User: The target is a DUF7768 domain-containing protein from Aurantimonas coralicida, possibly just one domain of it, and the design is an 88-residue minibinder.

Target: METHKLAILCAPFRKRSAGDITRMKRAKSELLKRGWLPIFLPDTLVDVLDDDDDEQRVLAVAASSFFCRTMADFPDAEMVVVGLHMTVGMRSDVASWLDAGGPAPRNIADVIFNGEKEEVDDGGNH

Starting design: SSSSSSSSAAAAAREARIQELKRQGRELFAEMREPYVEAESSGDDELLDRVERSPKWIEIERLQFQVWLLEIEEELEEKRRRRREEEQ

Modelled complex:
Amino acid sequence: METHKLAILCAPFRKRSAGDITRMKRAKSELLKRGWLPIFLPDTLVDVLDDDDDEQRVLAVAASSFFCRTMADFPDAEMVVVGLHMTVGMRSDVASWLDAGGPAPRNIADVIFNGEKEEVDDGGNH
Amino acid sequence: SSSSSSSSAAAAAREARIQELKRQGRELFAEMREPYVEAESSGDDELLDRVERSPKWIEIERLQFQVWLLEIEEELEEKRRRRREEEQ
């Protein structure tokens, strides 16, 4: 399948658990199979971000919010949230996207497991 | 049309929906808490994946996500309301 959609990933960036890392890898892989280009902005900044530098954290948060607002108007872009818990940074990103008029974000489970549910959602006979 | 009553009814309906979604989520999470905690703490990626692919866990994620969106929408509406008041 040719790539024709952008997935603007919204997920934990700092203090990620092993589970968070695994979920992100799974999300990216499954989205690629479905014709989405997954974009997680912090991935592009890891080489220049210092873990404990507060000034760089402020810059990263501001850059992320700007990216989300900018991409909210981009055709064929959707925001996809990964993970069960919402960090302060994730709430800021979702709010920026929505405030800029972006369509309602989707949860990753809705995107990658939806086909399996649609096949078996038949009154419990399956 | 009656703007104040209409706005208040919509806010009450949204809050009621938030509370019902939270209730449903708590019920499902109680059933999945131990399998999830065991899988997460084990470091076993395949076990965690199995738990997270289960229909019950997918529903927990969907319910929690809907709550977050409704709460964020409430925050944005309040922010927009404050902006309008400041401009007047």
């Amino acid at each position: 399948m040719e790539t024709h959609k952008l997935a603007i990933l919204c997920a934990p960036f700092r203090k990620r658990s092993a589970g968070d890392i695994t979920r992100m890898k799974r999300a990216k892989s499954e989205l690629l199979k479905r014709g989405w280009l997954p974009i997680f902005l912090p991935d592009t900044l890891v080489d220049v971000l210092d873990d404990d530098d507060d000034e760089q954290r402020v810059l990263a948060v501001a850059a992320s919010s700007f990216f989300c607002r900018t991409m909210a108007d981009f055709p064929d872009a959707e925001m996809v949230v990964v993970g069960l818990h919402m960090t302060v940074g994730m709430r800021s990103d979702v709010a920026s996207w929505l405030d800029a008029g972006g369509p309602a974000p989707r949860n990753i489970a809705d995107v990658i497991f939806n086909g399996e549910k649609e096949e078996v959602d038949d009154g419990g006979n399956h | 049309s009656s703007s104040s009553s209409s706005s208040s009814a919509a806010a009450a309906a949204r809050e009621a929906r938030i509370q019902e979604l939270k209730r449903q989520g708590r019920e499902l999470f109680a059933e999945m808490r131990e399998p999830y905690v065991e899988a997460e703490s084990s470091g076993d990626d395949e076990l965690l994946d199995r738990v997270e692919r289960s229909p019950k866990w997918i529903e927990i994620e969907r319910l929690q996500f809907q709550v977050w969106l409704l709460e964020i929408e409430e925050e944005l509406e309040e922010k927009r309301r404050r902006r309008r008041e400041e401009e007047q």

How does the design sit on the target?

Expert: All structures and binding outcomes here are computed from models, not measured. The binder has three helices. Tyr36 and Glu40 in the first and Asp49 and Glu52 in the second face the target's Arg23 and Arg26. The long third helix lays Trp57, Phe65, Trp68, Ile72 and Leu76 across a surface that includes the target's Leu84, Met86, Pro105, Val94 and Leu98. Its Arg62, Glu75 and Arg80 form salt bridges with the target's Asp110, Arg91 and Asp99, respectively.

Each mutant is built on, and compared with, the best design so far, the incumbent.

User: What happens with S42T in the first helix and Q64Y in the third?

Expert: Predicted affinity rises, and this mutant becomes the incumbent. Ser42 has no lasting contact, while Thr42 grazes the target's Ala18. Tyr64 rests against the target's Leu84 as glutamine does, but its ring may cover that greasy side chain better. The binder's Phe29 also reaches Leu84, and its Glu40 gains hydrogen bonds to the target's Ser17 and Gly19. Neither mutation can be credited alone.

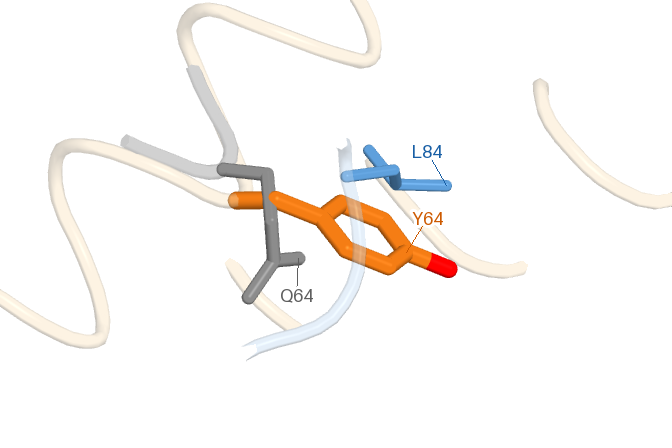
Q64Y beside the target's Leu84, with the old side chain in gray, the new one in orange and target residues in blue. Only one of the repeated predictions is pictured each time, with dashes for its possible hydrogen bonds; the description keeps to bonds found in a majority of the models.

User: What about E40R with E75H, in the first and third helices?

Expert: Predicted affinity falls sharply, so both are dropped. The mutant has no reliable modeled placement on the target. In the incumbent, Glu40 pairs with the target's Arg23 and Glu75 with its Arg91. Arginine would bring a like charge to Arg23, and histidine cannot supply a negative one for Arg91, so either could contribute.

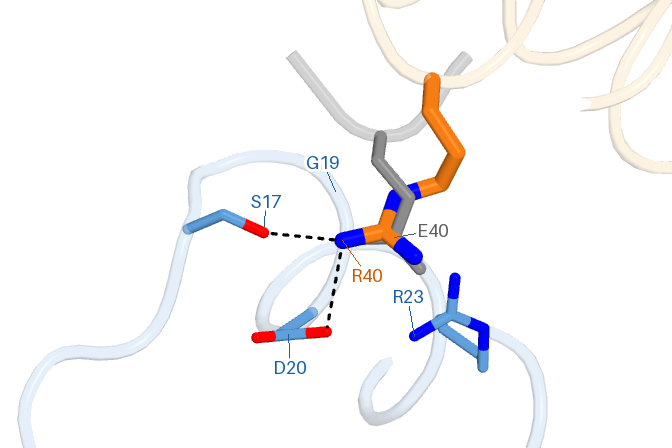
E40R with the target's Ser17, Gly19, Asp20 and Arg23.

User: And E75I by itself?

Expert: The incumbent stays, because predicted affinity falls. Ile75 still lies against the target's Arg91, but the salt bridge is gone, and the binder's Phe29 loses touch with the target's Leu84. Nonpolar contact seems a poor substitute for the charge pair here.

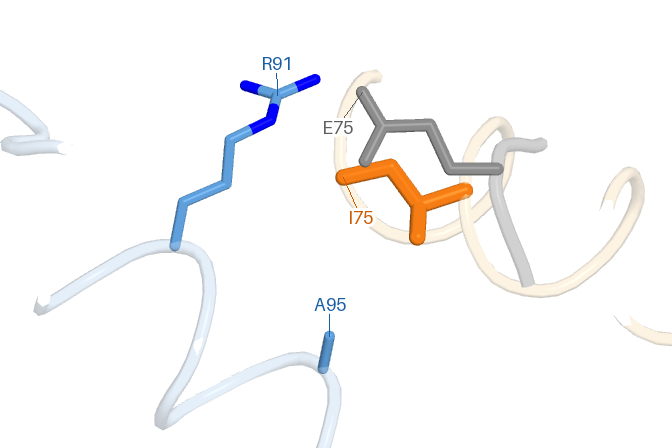
E75I with the target's Arg91 and Ala95.

User: How does W68D, midway along the third helix, fare?

Expert: It raises predicted affinity and is carried forward. In the incumbent, Trp68 lies against the target's Val81, Met86, Met90 and Val94. Asp68 keeps the Met86 contact and forms a salt bridge with the target's Arg91. The binder's Tyr64 now reaches the target's His85, and Phe65 reaches Met86. Removing the bulky ring may let these neighbors settle closer, and the new charge may help too.

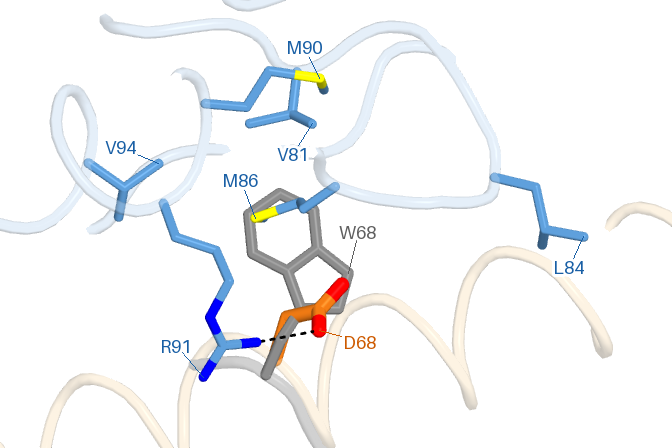
W68D with the target's Val81, Met86, Met90, Arg91 and Val94.

User: What do Y36Q in the first helix and L48P in the second do?

Expert: They bring a large fall in predicted affinity, and neither is kept. Tyr36 brushes the target's Arg23 and His85, and Leu48 sits against its Thr22 and Arg23, but neither replacement holds a contact. The binder's Phe29 and Glu40 also lose their links to the target's Leu84 and Ser17. Proline lacks the amide hydrogen a helix needs and may distort this region, though its effect cannot be separated from the glutamine's.

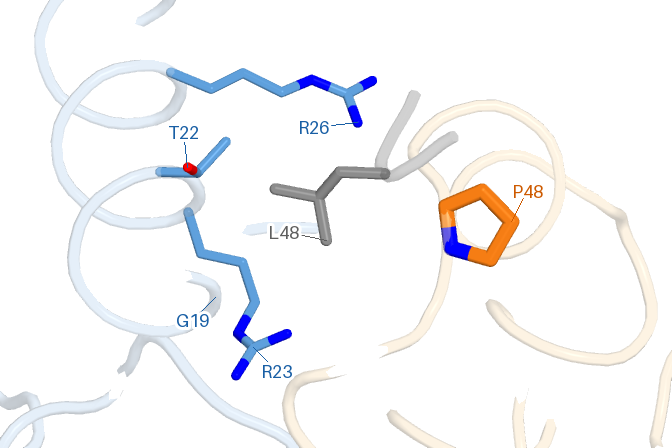
L48P with the target's Gly19, Thr22, Arg23 and Arg26.

User: What about E52K, in the second helix?

Expert: Predicted affinity falls steeply, and the mutant is discarded. Glu52 lies along the target's Arg23 and forms a salt bridge with it. Lys52 still lies there, but puts positive charge beside positive charge. Repulsion is the likely cause, and the binder's Phe29 and Glu40 again let go of the target's Leu84 and Ser17.

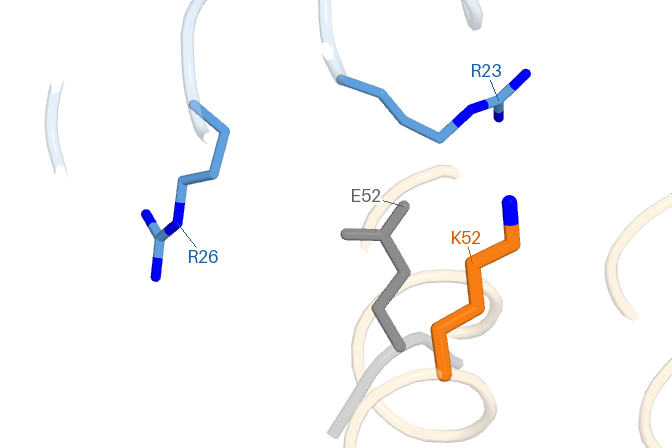
E52K with the target's Arg23 and Arg26.

User: Suppose E52D is combined with I72L in the third helix?

Expert: That pair lowers predicted affinity and is set aside. Asp52 keeps the salt bridge to the target's Arg23, but the shorter side chain no longer nestles against it. Leu72 retains the target's Val94 and Ala95 while losing the contact isoleucine makes with Arg91. New hydrogen bonds elsewhere do not compensate. Length and branching may matter even when the chemistry is conserved, though either mutation could be responsible.

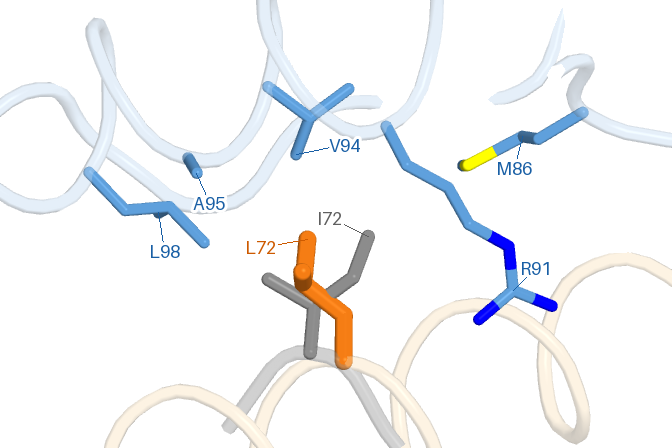
I72L with the target's Arg91, Val94, Ala95 and Leu98.

User: And D45E in the second helix with W57L in the third?

Expert: Predicted affinity is about level, so the incumbent stands. Position 45 trades a salt bridge with the target's Arg26 for contact with its Thr22. Leu57 only skims the target's Leu84, which tryptophan covers, while the binder's Tyr36 moves onto Leu84. These losses and gains may offset each other.

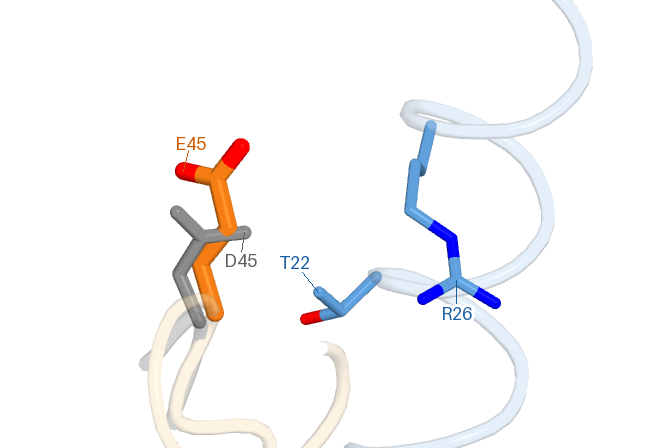
D45E with the target's Thr22 and Arg26.

User: How about A39Y in the first helix and I58L in the third?

Expert: Predicted affinity falls, and both are left behind. Ala39 hardly reaches the target's Gly19, whereas Tyr39 hydrogen-bonds to its backbone and presses against it and Arg23. Leu58 meets the target's Phe113 just as isoleucine does. However, the binder's Glu52 no longer lies snugly along Arg23. The tyrosine may crowd that spot, but the leucine cannot be ruled out.

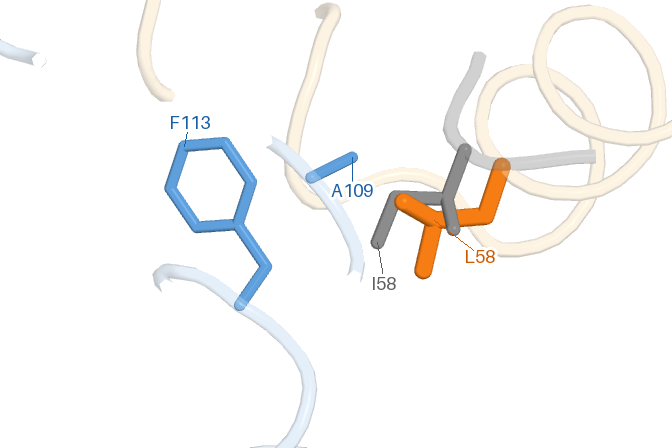
I58L with the target's Ala109 and Phe113.

User: What comes of A39V with D68L?

Expert: There is little change in predicted affinity, and the incumbent remains. Val39 lightly touches the target's Gly19 and Arg23. Leu68 lies against its Met86 and Arg91 without a salt bridge. The binder's Tyr64 and Phe65 lose the target's His85 and Met86, while Lys79 gains a bridge to its Asp99. Unless the valine masks a loss, charge at position 68 looks optional, and being smaller than tryptophan may count for more.

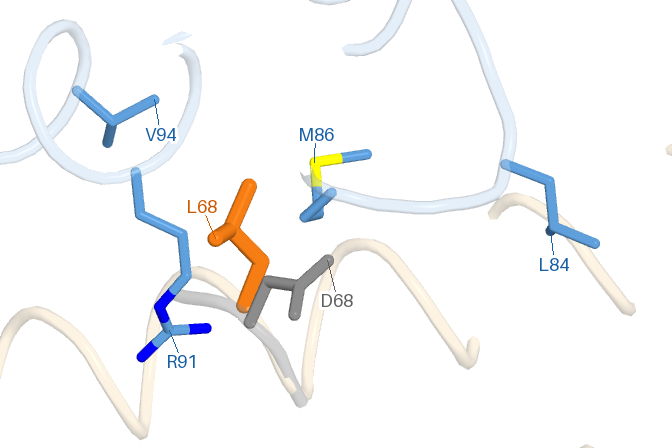
D68L with the target's Leu84, Met86, Arg91 and Val94.

User: What does E78K, further along the third helix, do?

Expert: Predicted affinity holds steady, and the mutation is not adopted. Neither glutamate nor lysine makes a lasting contact with the target, which probably explains why reversing this charge matters so little.

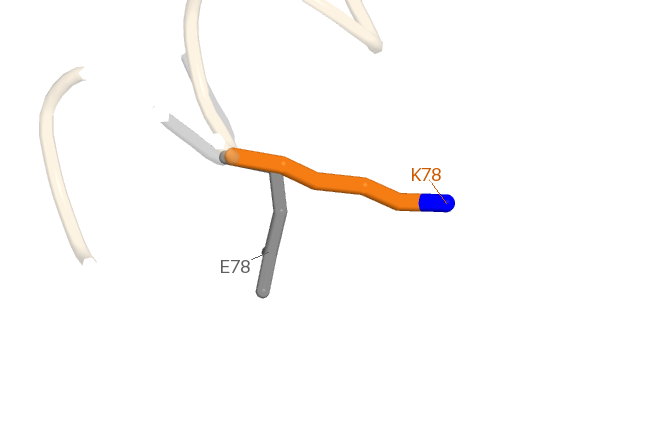
E78K, with no target residue near enough to be drawn.

User: And E40D together with W57F?

Expert: Predicted affinity rises, making this mutant the incumbent. Like glutamate, Asp40 hydrogen-bonds to the target's Ser17, links backbone to backbone with its Gly19 and pairs with its Arg23, while staying near the like-charged Asp20. Phe57 takes over tryptophan's contact with the target's Leu84. The gains appear elsewhere, as the binder's Tyr36 meets Leu84 and Glu61 meets the target's Asn107. Smaller side chains of the same character may allow a closer fit, but neither mutation is tested alone.

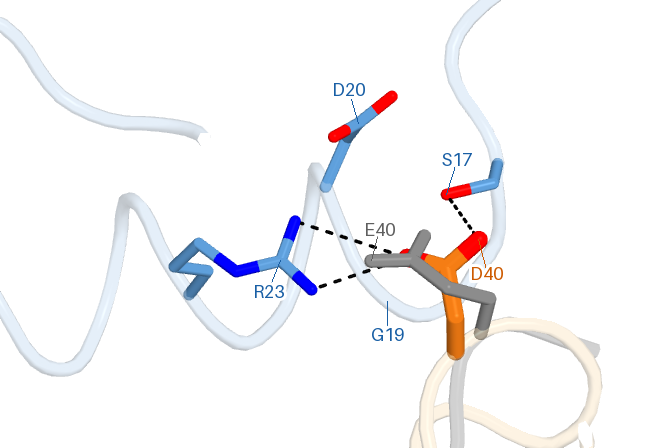
E40D with the target's Ser17, Gly19, Asp20 and Arg23.

User: What about L69I, in the third helix?

Expert: It leaves predicted affinity much the same and is not kept. Leu69 rests on the target's Pro105, while Ile69 makes only glancing contact with Pro105 and Val94. This spot seems to tolerate either nonpolar shape.

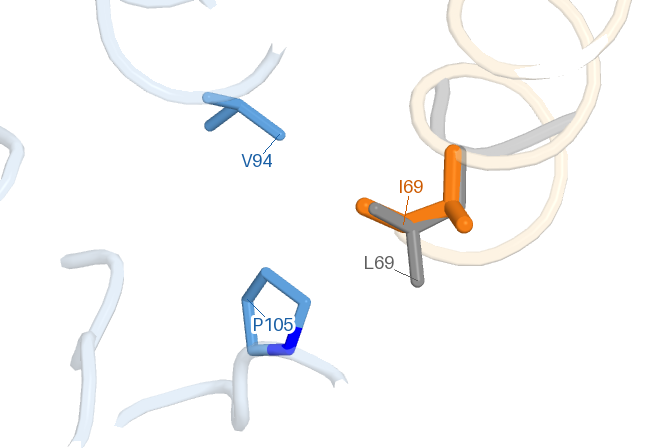
L69I with the target's Val94 and Pro105.

User: How do F29W in the first helix and F65L in the third turn out?

Expert: Predicted affinity hardly moves, so the incumbent holds. Trp29 meets the target's Leu84 as phenylalanine does. Leu65 keeps the target's Arg106 and Asn107 but gives up Val81, Met86 and Pro105, and the binder's Tyr36 and Glu61 lose the contacts they had gained. The contacts do not explain why this costs so little.

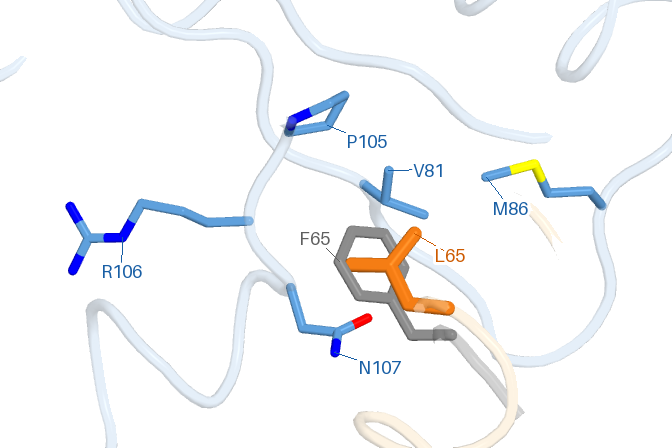
F65L with the target's Val81, Met86, Pro105, Arg106 and Asn107.

User: And D45P, in the second helix?

Expert: With predicted affinity essentially unchanged, it is passed over. In this incumbent, Asp45 only brushes the target's Thr22 and Arg26, and Pro45 settles against Thr22. Position 45 lies near the start of its helix, where proline is usually easier to accommodate.

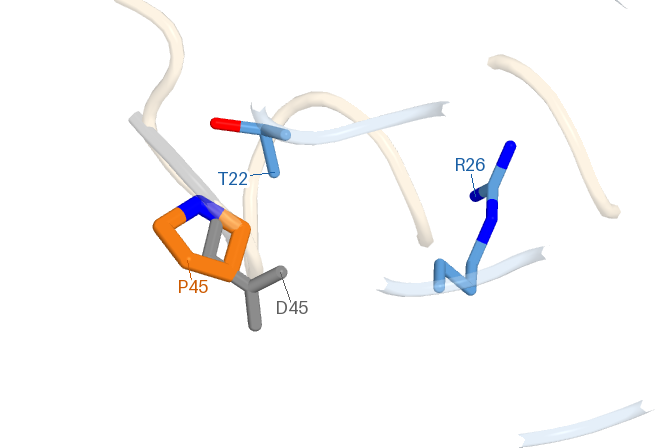
D45P with the target's Thr22 and Arg26.

User: What happens with E61S, in the third helix?

Expert: Predicted affinity stays about where it is, as does the incumbent. Glu61 lies against the target's Leu84 and Asn107, which the short serine scarcely reaches. Those contacts apparently contribute little.

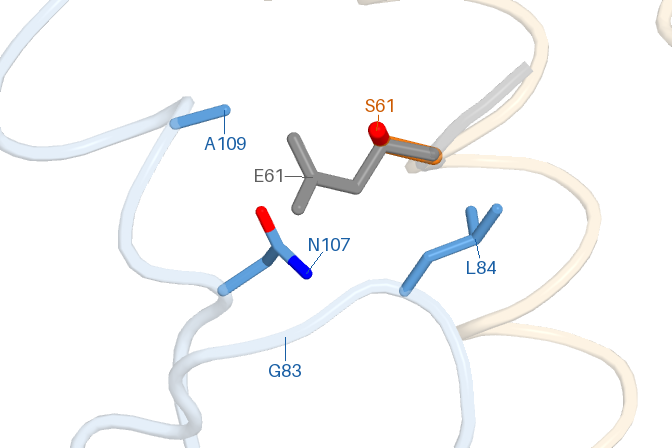
E61S with the target's Gly83, Leu84, Asn107 and Ala109.

User: What about E71Q, on the same helix?

Expert: No real shift in predicted affinity follows, and it is not taken up. Glu71's salt bridge with the target's Arg91 becomes a hydrogen bond from Gln71. The binder's Asp68 and Glu75 may already give that arginine enough negative charge.

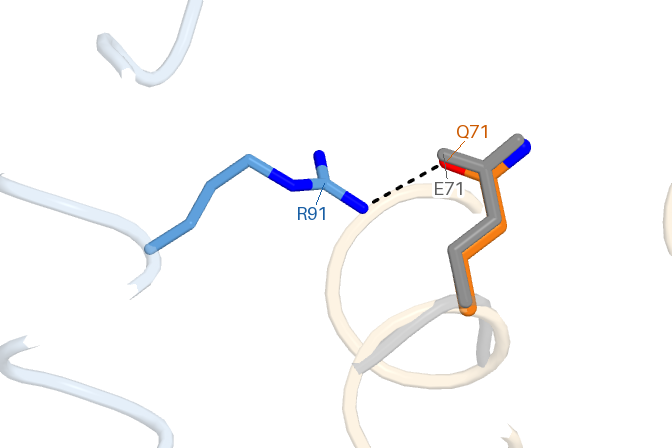
E71Q with the target's Arg91.

User: Which design comes out best overall?

Expert: The one carrying E40D, S42T, W57F, Q64Y and W68D. Its predicted affinity is far above the starting design's, and its interface is modeled with confidence.

Final design: SSSSSSSSAAAAAREARIQELKRQGRELFAEMREPYVEADSTGDDELLDRVERSPKFIEIERLYFQVDLLEIEEELEEKRRRRREEEQ

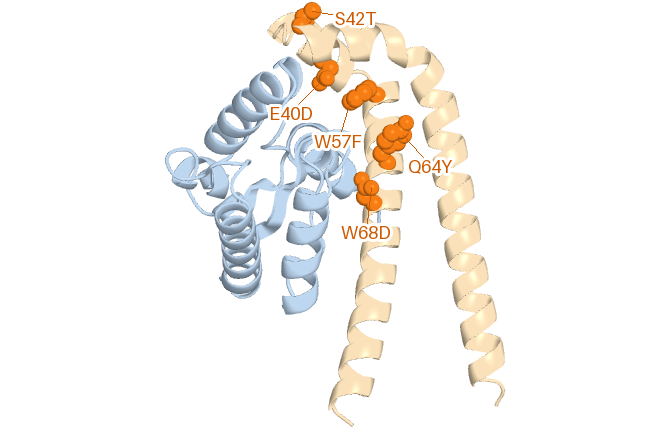
The final complex, with the target in pale blue, the binder in pale orange and side chains that differ from the start as orange spheres.

User: So what does this target want from a binder?

Expert: The predictions favor acidic side chains facing its arginines. The binder's Asp40, Asp49 and Glu52 serve the target's Arg23 and Arg26, while Asp68, Glu71 and Glu75 surround its Arg91. Single mutations support Glu52 and Glu75 most clearly, whereas 71, and perhaps 68, can be neutral. The binder's Arg62 answers the target's Asp110, and Lys79, Arg80 and Arg83 answer its Asp99, though none of these is varied.

The favored design also covers the target's Leu84 with aromatic rings at binder positions 29, 36, 57 and 64. Nonpolar side chains at 58, 65, 69, 72 and 76 meet the target's Phe113, Pro105, Val94 and Leu98, and position 68 does better with something smaller than tryptophan. Positions 45, 61 and 78 look permissive.

The predictions argue against positive charge beside the target's Arg23 and against replacing the binder's acid at 75 with a nonpolar residue. With less certainty, since these come from paired mutations, they also disfavor proline at 48 and a bulky ring at 39.